Mutations at the interface of an antibody Fv and an AraC/XylS-type domain

The surface covered by this antibody Fv was a mostly helical face of an HTH araC/xylS-type domain-containing protein, where aliphatic and aromatic side chains lay among a few polar ones. All structures and binding outcomes here were computed predictions, not measurements.

Target sequence: MSRLFSGETGLSVRRWRRQMHVVVALPMLAGGKTVQAIADELGYDSAGAFVTMFRKTVGAPPKRFLAERSTRLRGPSLSAGNPSGTAR

Starting Fv: VH: QVQLQQPGAELVKPGASVKMSCKASGYTFTNYLLTWVKQRPGQGLEWIGDIFPFTDFTNYNEKFKSKATLTVDTSSSTAYMQLRSLTSEDSAVYYCARLDFYTGTLIIKGSYWGQGTSVTVSS VL: DIVLTQSPVSLAVSLGQRATISCRASESVSDGLFNGMYWYQQKPGQAPKLLIYRISNLASGIPARFSGSGSRTDFTLTIHPVEADDVATYYCQQFDFPQNTFGGGTKLEIK

Structure prediction before any mutation:
């Protein structure tokens, strides 16, 4: 019984749901959860289904994007790299 | 450890714009949704919108779509909210917050709030 | 959009007694991974503090005298026994990504 966002669009709801799955998945990936475990937790039929959604939402698969993000986000680009301030 | 630092006060003129900051520390900035909340003196809390720094996705309360613009600068781990066309109705405390999702099986982080920026709109 | 209506707007309760605060949603609130009913405490001059997440779960560090219950459209925060430190305003919040709505607040005082 999700809340309908005024019935304005069902497409908006689905697009926003994909965003929330990415929001949840990123901390789980950073915390060392496997793609399969994340897919199971989020209710995907398979790791492949989750990877397809993730790639569609952010433009890269979780593994490849995490390699890009850990180069830019997790290590040097985020608060963990004390002199961060690097973009991304 | 998680901290959201906001400036304490902004005094602004009617019709002007103000851009306020929310500097995050103690966590991986891009990986969490960040929420903005308005509270007028003596009144309740009002959701303005959310921003997800990882994808730059924004989500606004319809009431605020023409008033507020949310952005982030990931290089400085800072979120921004710009309010435009200020009126006396915009005088309020504005909070940024990280309102984590809570499940029994996911990492539970909590609810982290900045101390708020008090905006006063006066002629 | 869901509207959350809290009642009463204010209440005064004797120390040691029970305070009951109600939150009614204009639409049924499901409880799951990305939705549910939350409760916050706010003292004057301070940011809100999470008390209860997903209807009935205590947030870290919150005393067991706070409890939440409810389903569908009717939700309750209960404080028992009430202590002096509980003087505050209490807000319900429905989170159902991407929507996020707060109730109007309930002010608790000690009589």
């Amino acid at each position: 019984m999700s809340r309908l966002f005024s019935g304005e669009t069902g497409l908006s709801v689905r697009r926003w749901r994909r965003q929330m799955h990415v929001v949840v998945a990123l901390p789980m990936l950073a915390g060392g959860k496997t793609v399969q475990a994340i897919a199971d937790e989020l209710g995907y039929d398979s790791a492949g289904a989750f990877v397809t959604m993730f790639r569609k939402t952010v433009g890269a698969p979780p593994k490849r994007f995490l390699a890009e993000r850990s180069t830019r986000l997790r290590g040097p680009s985020l608060s963990a790299g004390n002199p961060s301030g690097t973009a991304r | 450890q998680v901290q959201l630092q906001q400036p304490g006060a902004e005094l602004v003129k009617p019709g002007a714009s103000v851009k306020m900051s929310c500097k995050a520390s103690g966590y991986t900035f891009t990986n969490y949704l960040l929420t903005w909340v308005k509270q007028r003196p003596g009144q309740g809390l009002e959701w303005i919108g959310d921003i997800f720094p990882f994808t730059d996705f924004t989500n606004y309360n319809e009431k605020f779509k023409s008033k507020a613009t949310l952005t982030v600068d990931t290089s400085s781990s800072t979120a921004y909210m710009q309010l435009r066309s200020l009126t006396s109705e915009d005088s309020a405390v504005y909070y940024c917050a990280r309102l984590d999702f809570y499940t029994g099986t996911l990492i539970i982080k909590g609810s982290y709030w900045g101390q708020g920026t008090s905006v006063t709109v006066s002629s | 959009d869901i509207v959350l209506t809290q009642s009463p707007v204010s209440l005064a309760v004797s120390l040691g007694q029970r305070a009951t605060i109600s939150c009614r949603a204009s639409e049924s609130v499901s409880d799951g991974l990305f939705n549910g009913m939350y409760w916050y405490q706010q003292k004057p001059g301070q940011a809100p503090k999470l008390l209860i997440y997903r209807i009935s779960n205590l947030a870290s560090g919150i005393p067991a005298r706070f409890s939440g219950s409810g389903s569908r459209t009717d939700f309750t925060l209960t404080i028992h026994p009430v202590e002096a430190d509980d003087v505050a305003t209490y807000y319900c919040q429905q989170f159902d990504f991407p929507q996020n709505t707060f109730g109007g607040g309930t002010k608790l005082e000690i009589k």

Numbering is sequential along each chain. H: and L: mark the heavy and light chains, and target residues have no prefix. Each variant was built on and compared with the reference, the best design up to that point.

The first variant combined H:p.Thr30Ser, H:p.Phe54Glu, H:p.Thr103Ser and L:p.Pro98Ala, and ranked lower than the starting Fv. It could not be placed reliably on the target, so only the old contacts offered clues. H:Phe54 in CDR-H2 had rested against Leu26, Val58, Phe65 and Arg69, and L:Pro98 against Phe5 and Trp16. A carboxylate in the largely nonpolar patch around Val58 was one plausible liability.

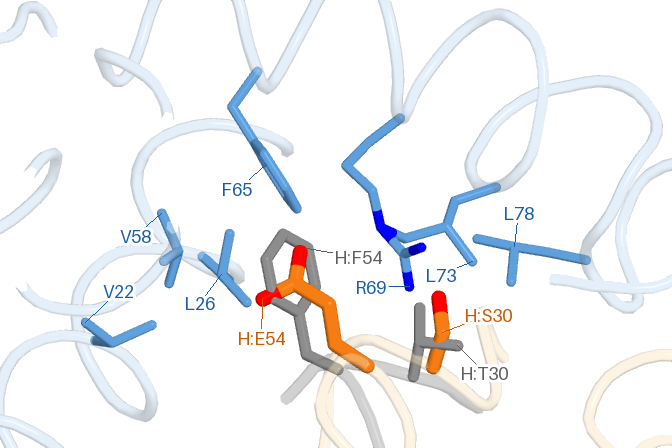
H:p.Phe54Glu and H:p.Thr30Ser are overlaid on the reference pose near Leu26, Val58, Phe65 and Arg69, with old side chains gray, new ones orange and target residues blue. Each close-up shows one of several predicted models, with close polar atoms joined by dashes; the description keeps to bonds found in a majority of the models.

L:p.Phe97Gly, in CDR-L3, gave a far better predicted binder and became the reference. The phenylalanine had lain against Trp16 and Met20, whereas glycine only grazed Trp16. The Fv shifted, bringing H:Leu33 onto Met20 and L:Phe34 onto Trp16. The ring had probably been a wedge, making contacts of its own while denying its neighbours a better fit.

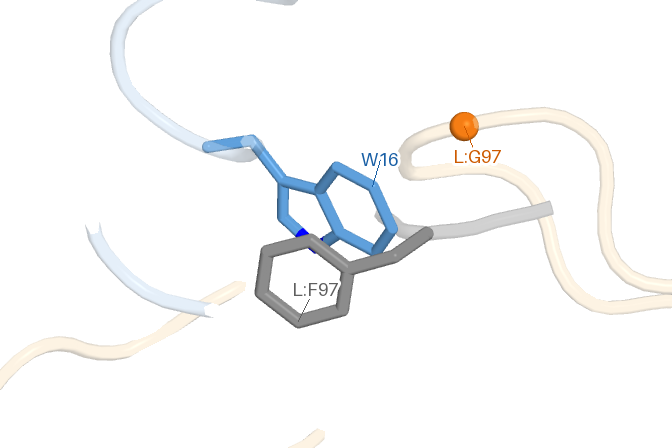
L:p.Phe97Gly is shown beside Trp16, with the old binder overlaid on the new pose.

With H:p.Asn31Phe and L:p.Asp96Asn, the modelled interaction got stronger, and both were carried forward. In CDR-H1, H:Asn31 had met only Leu26, but the ring also reached Pro27 and Ala30, a suitably nonpolar surface. The pose moved, and H:Phe54 gained contacts with Arg74 and Gly75, including a backbone hydrogen bond to the latter. Position L:96 made no lasting contact, so the phenylalanine was the likelier contributor, though it was not tested alone.

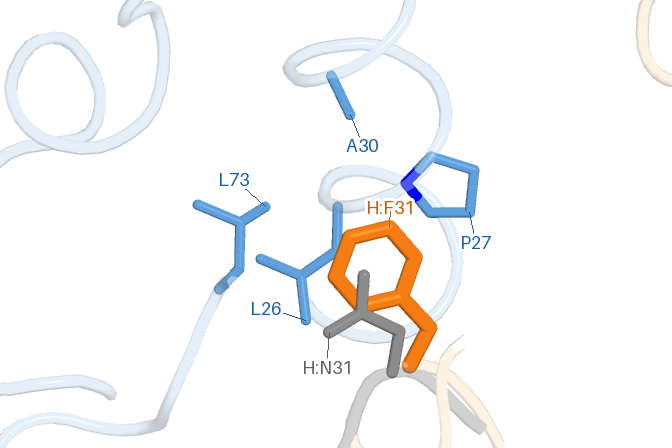
H:p.Asn31Phe is shown near Leu26, Pro27 and Ala30, with the old binder overlaid on the new pose.

The pair H:p.Leu99Ile and L:p.Gly97Phe was predicted to bind much more weakly. Position H:99 had no stable contact either way. The restored ring returned to Trp16 and Met20 and the pose shifted, separating H:Leu33 from Met20 and H:Phe31 from Pro27 and breaking the Gly75 hydrogen bond. This fitted the idea of a wedge.

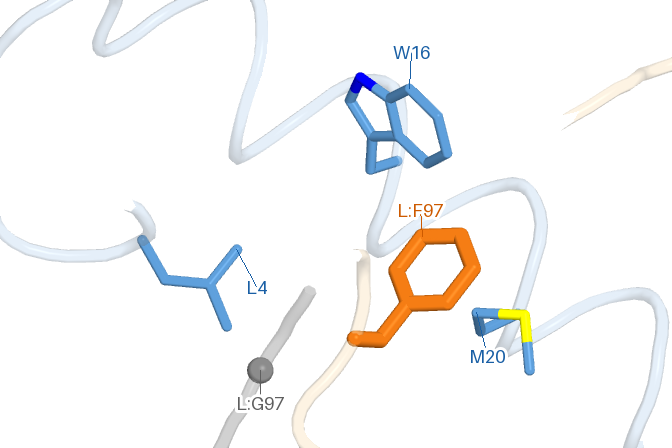
L:p.Gly97Phe is shown with Leu4, Trp16 and Met20.

A variant carrying H:p.Phe54Leu, H:p.Gly104Ala, L:p.Phe95Gln and L:p.Gln99Ile ranked higher and became the reference. H:Leu54 kept Val58 and Phe65 but gave up the ring's other contacts, while H:Phe31 moved onto Phe65 and Arg69 and left Pro27 to H:Tyr32. Position L:95 largely released Trp16, H:104 still skimmed Glu41, and L:99 remained unengaged. Removing bulky rings may have let the loops settle better, but no single mutation could be credited.

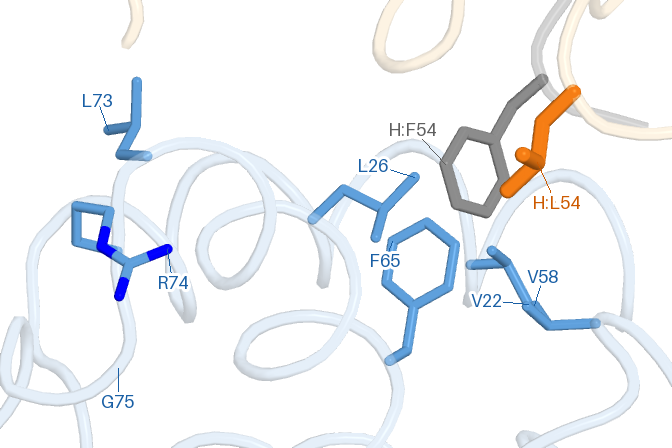
H:p.Phe54Leu is shown among Val22, Leu26, Val58, Phe65 and Gly75.

Together, H:p.Leu54Trp, H:p.Phe57Asp, L:p.Phe34Ser and L:p.Gly97Val were predicted to be strongly deleterious. The tryptophan added a hydrogen bond to the Val58 backbone, and the valine met Val13 and Trp16. However, H:Phe57 had covered Trp16 and Gln19, and L:Phe34 had spanned Trp16, Met20, His21 and Val24. Their small polar replacements hardly reached the target, and H:Thr55 lost its hydrogen bond to Gln19. Uncovering this hydrophobic surface probably contributed.

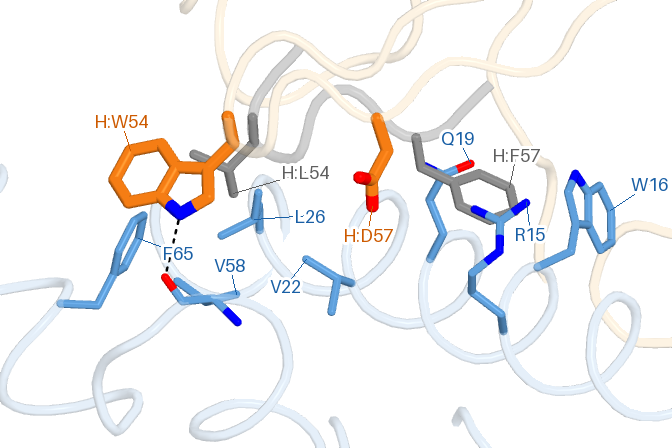
H:p.Leu54Trp and H:p.Phe57Asp are shown with Trp16, Gln19, Val58 and Phe65.

On its own, H:p.Leu54Tyr made a poorer predicted binder. Tyrosine retained Val58 and Phe65 and added Leu26, so lost contacts did not explain the result. Taken with the other variants here, it suggested that the site preferred a medium-sized aliphatic side chain to a ring or a charge.

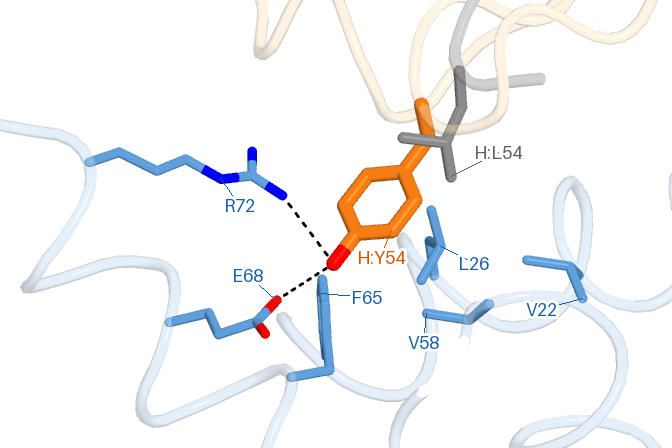
H:p.Leu54Tyr is shown near Leu26, Val58 and Phe65.

After L:p.Phe34Tyr and L:p.Gly97Ser, the modelled interaction got weaker. In CDR-L1, tyrosine kept the ring's contacts and added hydrogen bonds to the backbone of Met20 and His21. Serine lay against Trp16, and L:Leu33 left Val24. The new bonds may not have repaid the cost of burying a hydroxyl, or even serine may have crowded position L:97.

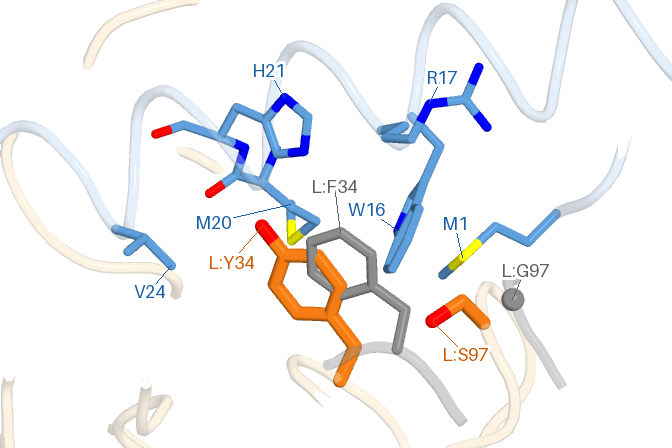
L:p.Phe34Tyr and L:p.Gly97Ser are shown with Trp16, Met20, His21 and Val24.

The combination of H:p.Tyr102Pro, H:p.Thr103Glu, L:p.Ile55Val and L:p.Asn100Ile was predicted to be neutral and was not kept. In CDR-H3, H:Thr103 had hydrogen-bonded to Glu41, whereas the glutamate lay against Met28, perhaps avoiding the like charge. H:Thr105 also lost its bond to Glu41, and the other mutated positions had no lasting contacts. These hydrogen bonds apparently contributed little on balance.

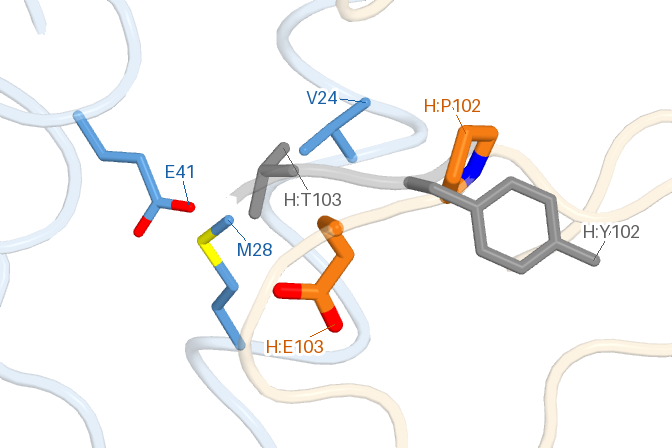
H:p.Thr103Glu and H:p.Tyr102Pro are shown with Val24, Met28 and Glu41.

H:p.Thr28Ile ranked about level with the reference, which stayed in place. Either side chain merely brushed Arg69. The hydrogen bond from H:Thr103 to Glu41 disappeared, again without evident cost.

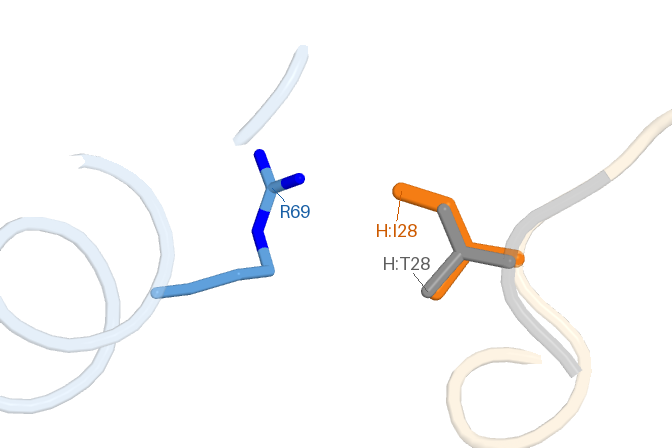
H:p.Thr28Ile is shown beside Arg69.

The variant with H:p.Phe31Asp, H:p.Phe101Trp, L:p.Phe34Tyr and L:p.Pro98Val was predicted to bind more weakly. Aspartate formed a salt bridge with Arg69 but gave up Phe65. Both new rings left Val24, the tryptophan reaching Trp16 and the tyrosine hydrogen-bonding to His21, while valine added Leu4. As the pose shifted, H:Tyr32 lost Pro27 and H:Phe52 lost Leu26. The polar gains seemed a poor exchange for that nonpolar packing.

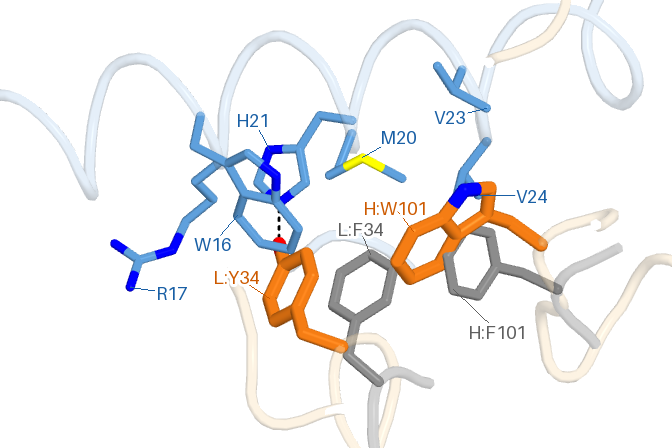
L:p.Phe34Tyr and H:p.Phe101Trp are shown with Trp16, Met20, His21, Val23 and Val24.

Introducing H:p.Tyr32Phe, H:p.Leu33Tyr, H:p.Ile108Leu and L:p.Pro98Glu gave a far poorer predicted binder. No dependable pose emerged. In the reference, H:Leu33 sat on Met20 and L:Pro98 on Trp16, so extra bulk at the former or a charge at the latter could have spoiled the fit.

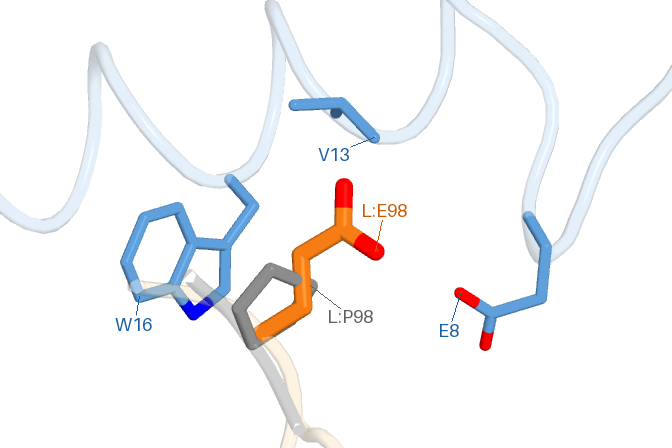
L:p.Pro98Glu is overlaid on the reference pose near Glu8, Val13 and Trp16.

H:p.Tyr32Phe alone left the modelled interaction essentially unchanged and was not retained. The ring rested on Pro27 with or without its hydroxyl, which pointed to the other mutations as the source of the preceding drop.

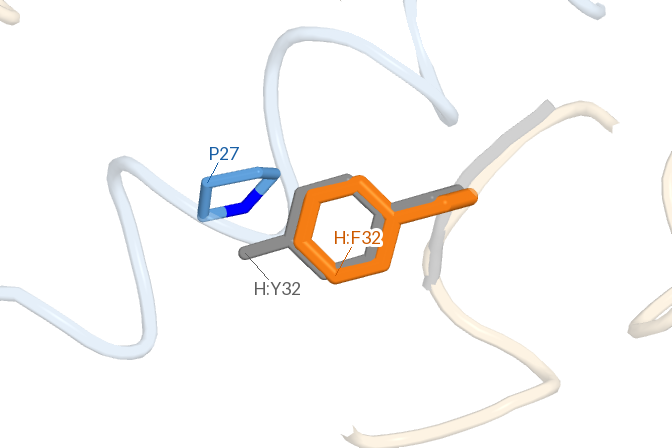
H:p.Tyr32Phe is shown beside Pro27.

L:p.Leu33Ile with L:p.Ile55Val was predicted to be neutral, and the reference stood. L:Leu33 had leaned on Val24, whereas isoleucine only skimmed Val24, Glu41 and Leu42. Position L:55 in CDR-L2 remained unengaged. Both sites seemed tolerant of conservative changes.

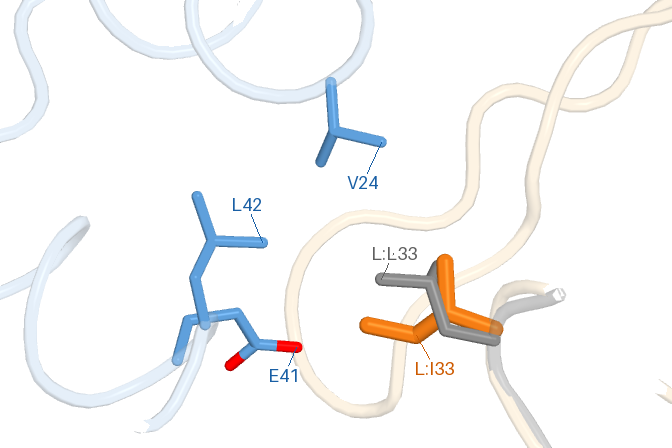
L:p.Leu33Ile is shown with Val24, Glu41 and Leu42.

The set H:p.Leu33Lys, H:p.Asn59Tyr, H:p.Thr105Phe and L:p.Phe34Tyr ranked lower. Lysine still met Met20, H:Tyr59 touched Ser12 as well as Trp16, H:Phe105 exchanged Glu41 for Met28, and L:Tyr34 kept the old contacts. H:Phe52 slid from Val22 and Leu26 towards Trp16 and Met20. A charge and a hydroxyl against the nonpolar surface around Met20 may have been costly, although neither was isolated.

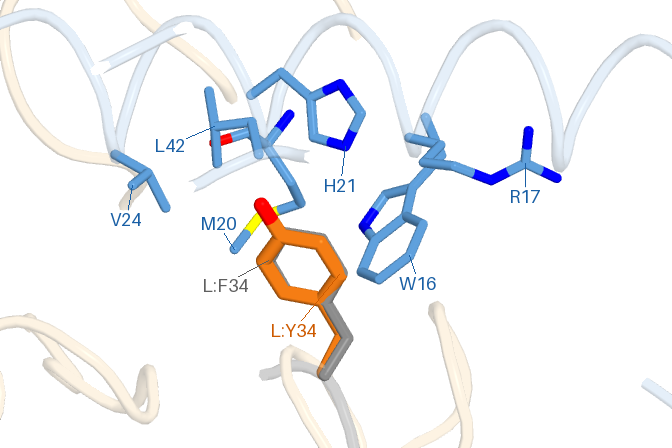
L:p.Phe34Tyr is shown among Trp16, Met20, His21 and Val24.

With H:p.Phe101Ser, predicted binding was about the same, and the mutation was not kept. The CDR-H3 ring had covered Met20, Val23 and Val24, while serine scarcely reached the valines. H:Thr103 moved onto Val24, perhaps compensating. A well-packed ring was therefore not necessarily an essential one.

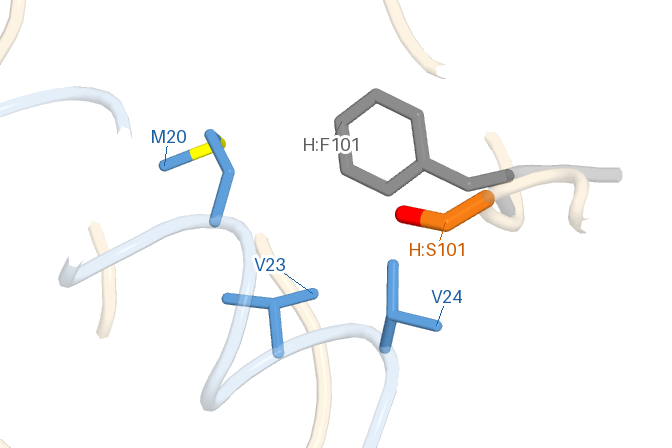
H:p.Phe101Ser is shown with Met20, Val23 and Val24.

A variant with H:p.Thr28Ile, H:p.Leu34Ile, H:p.Thr105Ser and H:p.Ser111Ala ranked alongside the reference without replacing it. H:Ile28 now rested on Arg69, and H:Ser105 preserved the hydrogen bond to Glu41 while adding one through its backbone. The other positions made no stable contact. Extra bonding to Glu41 brought no apparent gain.

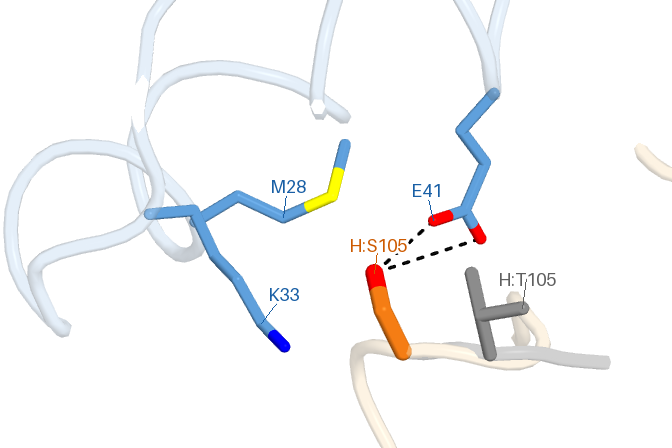
H:p.Thr105Ser is shown with Met28, Lys33 and Glu41.

The best design overall was thus the fifth variant, carrying H:p.Asn31Phe, H:p.Phe54Leu, H:p.Gly104Ala, L:p.Phe95Gln, L:p.Asp96Asn, L:p.Phe97Gly and L:p.Gln99Ile. It was a far better predicted binder than the starting Fv, and its interface was modelled with confidence.

Final Fv: VH: QVQLQQPGAELVKPGASVKMSCKASGYTFTFYLLTWVKQRPGQGLEWIGDIFPLTDFTNYNEKFKSKATLTVDTSSSTAYMQLRSLTSEDSAVYYCARLDFYTATLIIKGSYWGQGTSVTVSS VL: DIVLTQSPVSLAVSLGQRATISCRASESVSDGLFNGMYWYQQKPGQAPKLLIYRISNLASGIPARFSGSGSRTDFTLTIHPVEADDVATYYCQQQNGPINTFGGGTKLEIK

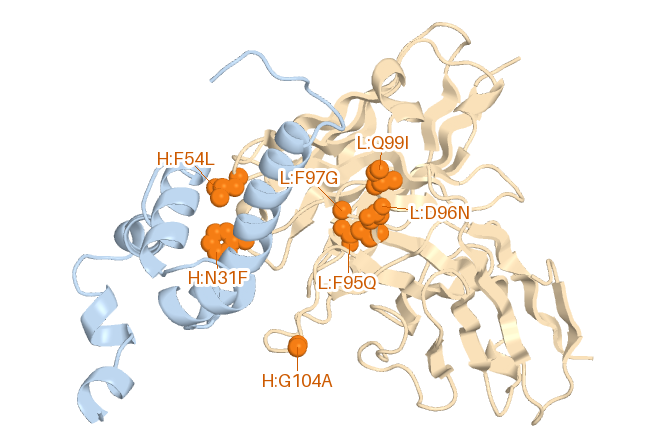
The whole final complex is shown with the target pale blue, the binder pale orange and the side chains that differ from the start as orange spheres.

The predictions favored close nonpolar cover of the target from Trp16 to Pro27, extending to Val58 and Phe65. That cover came from phenylalanines at L:34, H:31, H:52 and H:57, leucines at H:33 and H:54, proline at L:98, and tyrosine or phenylalanine at H:32, with H:Thr55 hydrogen-bonding to Gln19. The preferences isolated by single mutations were glycine over phenylalanine at L:97 and leucine over tyrosine at H:54, and in both the smaller residue did better despite touching less. The ring at H:101 and the hydrogen bonds to Glu41 appeared dispensable. The predictions argued against bulk at L:97 and rings at H:54. Less certainly, because the mutations came in groups, they also argued against replacing L:Phe34 or L:Pro98, and against placing charges on the hydrophobic face.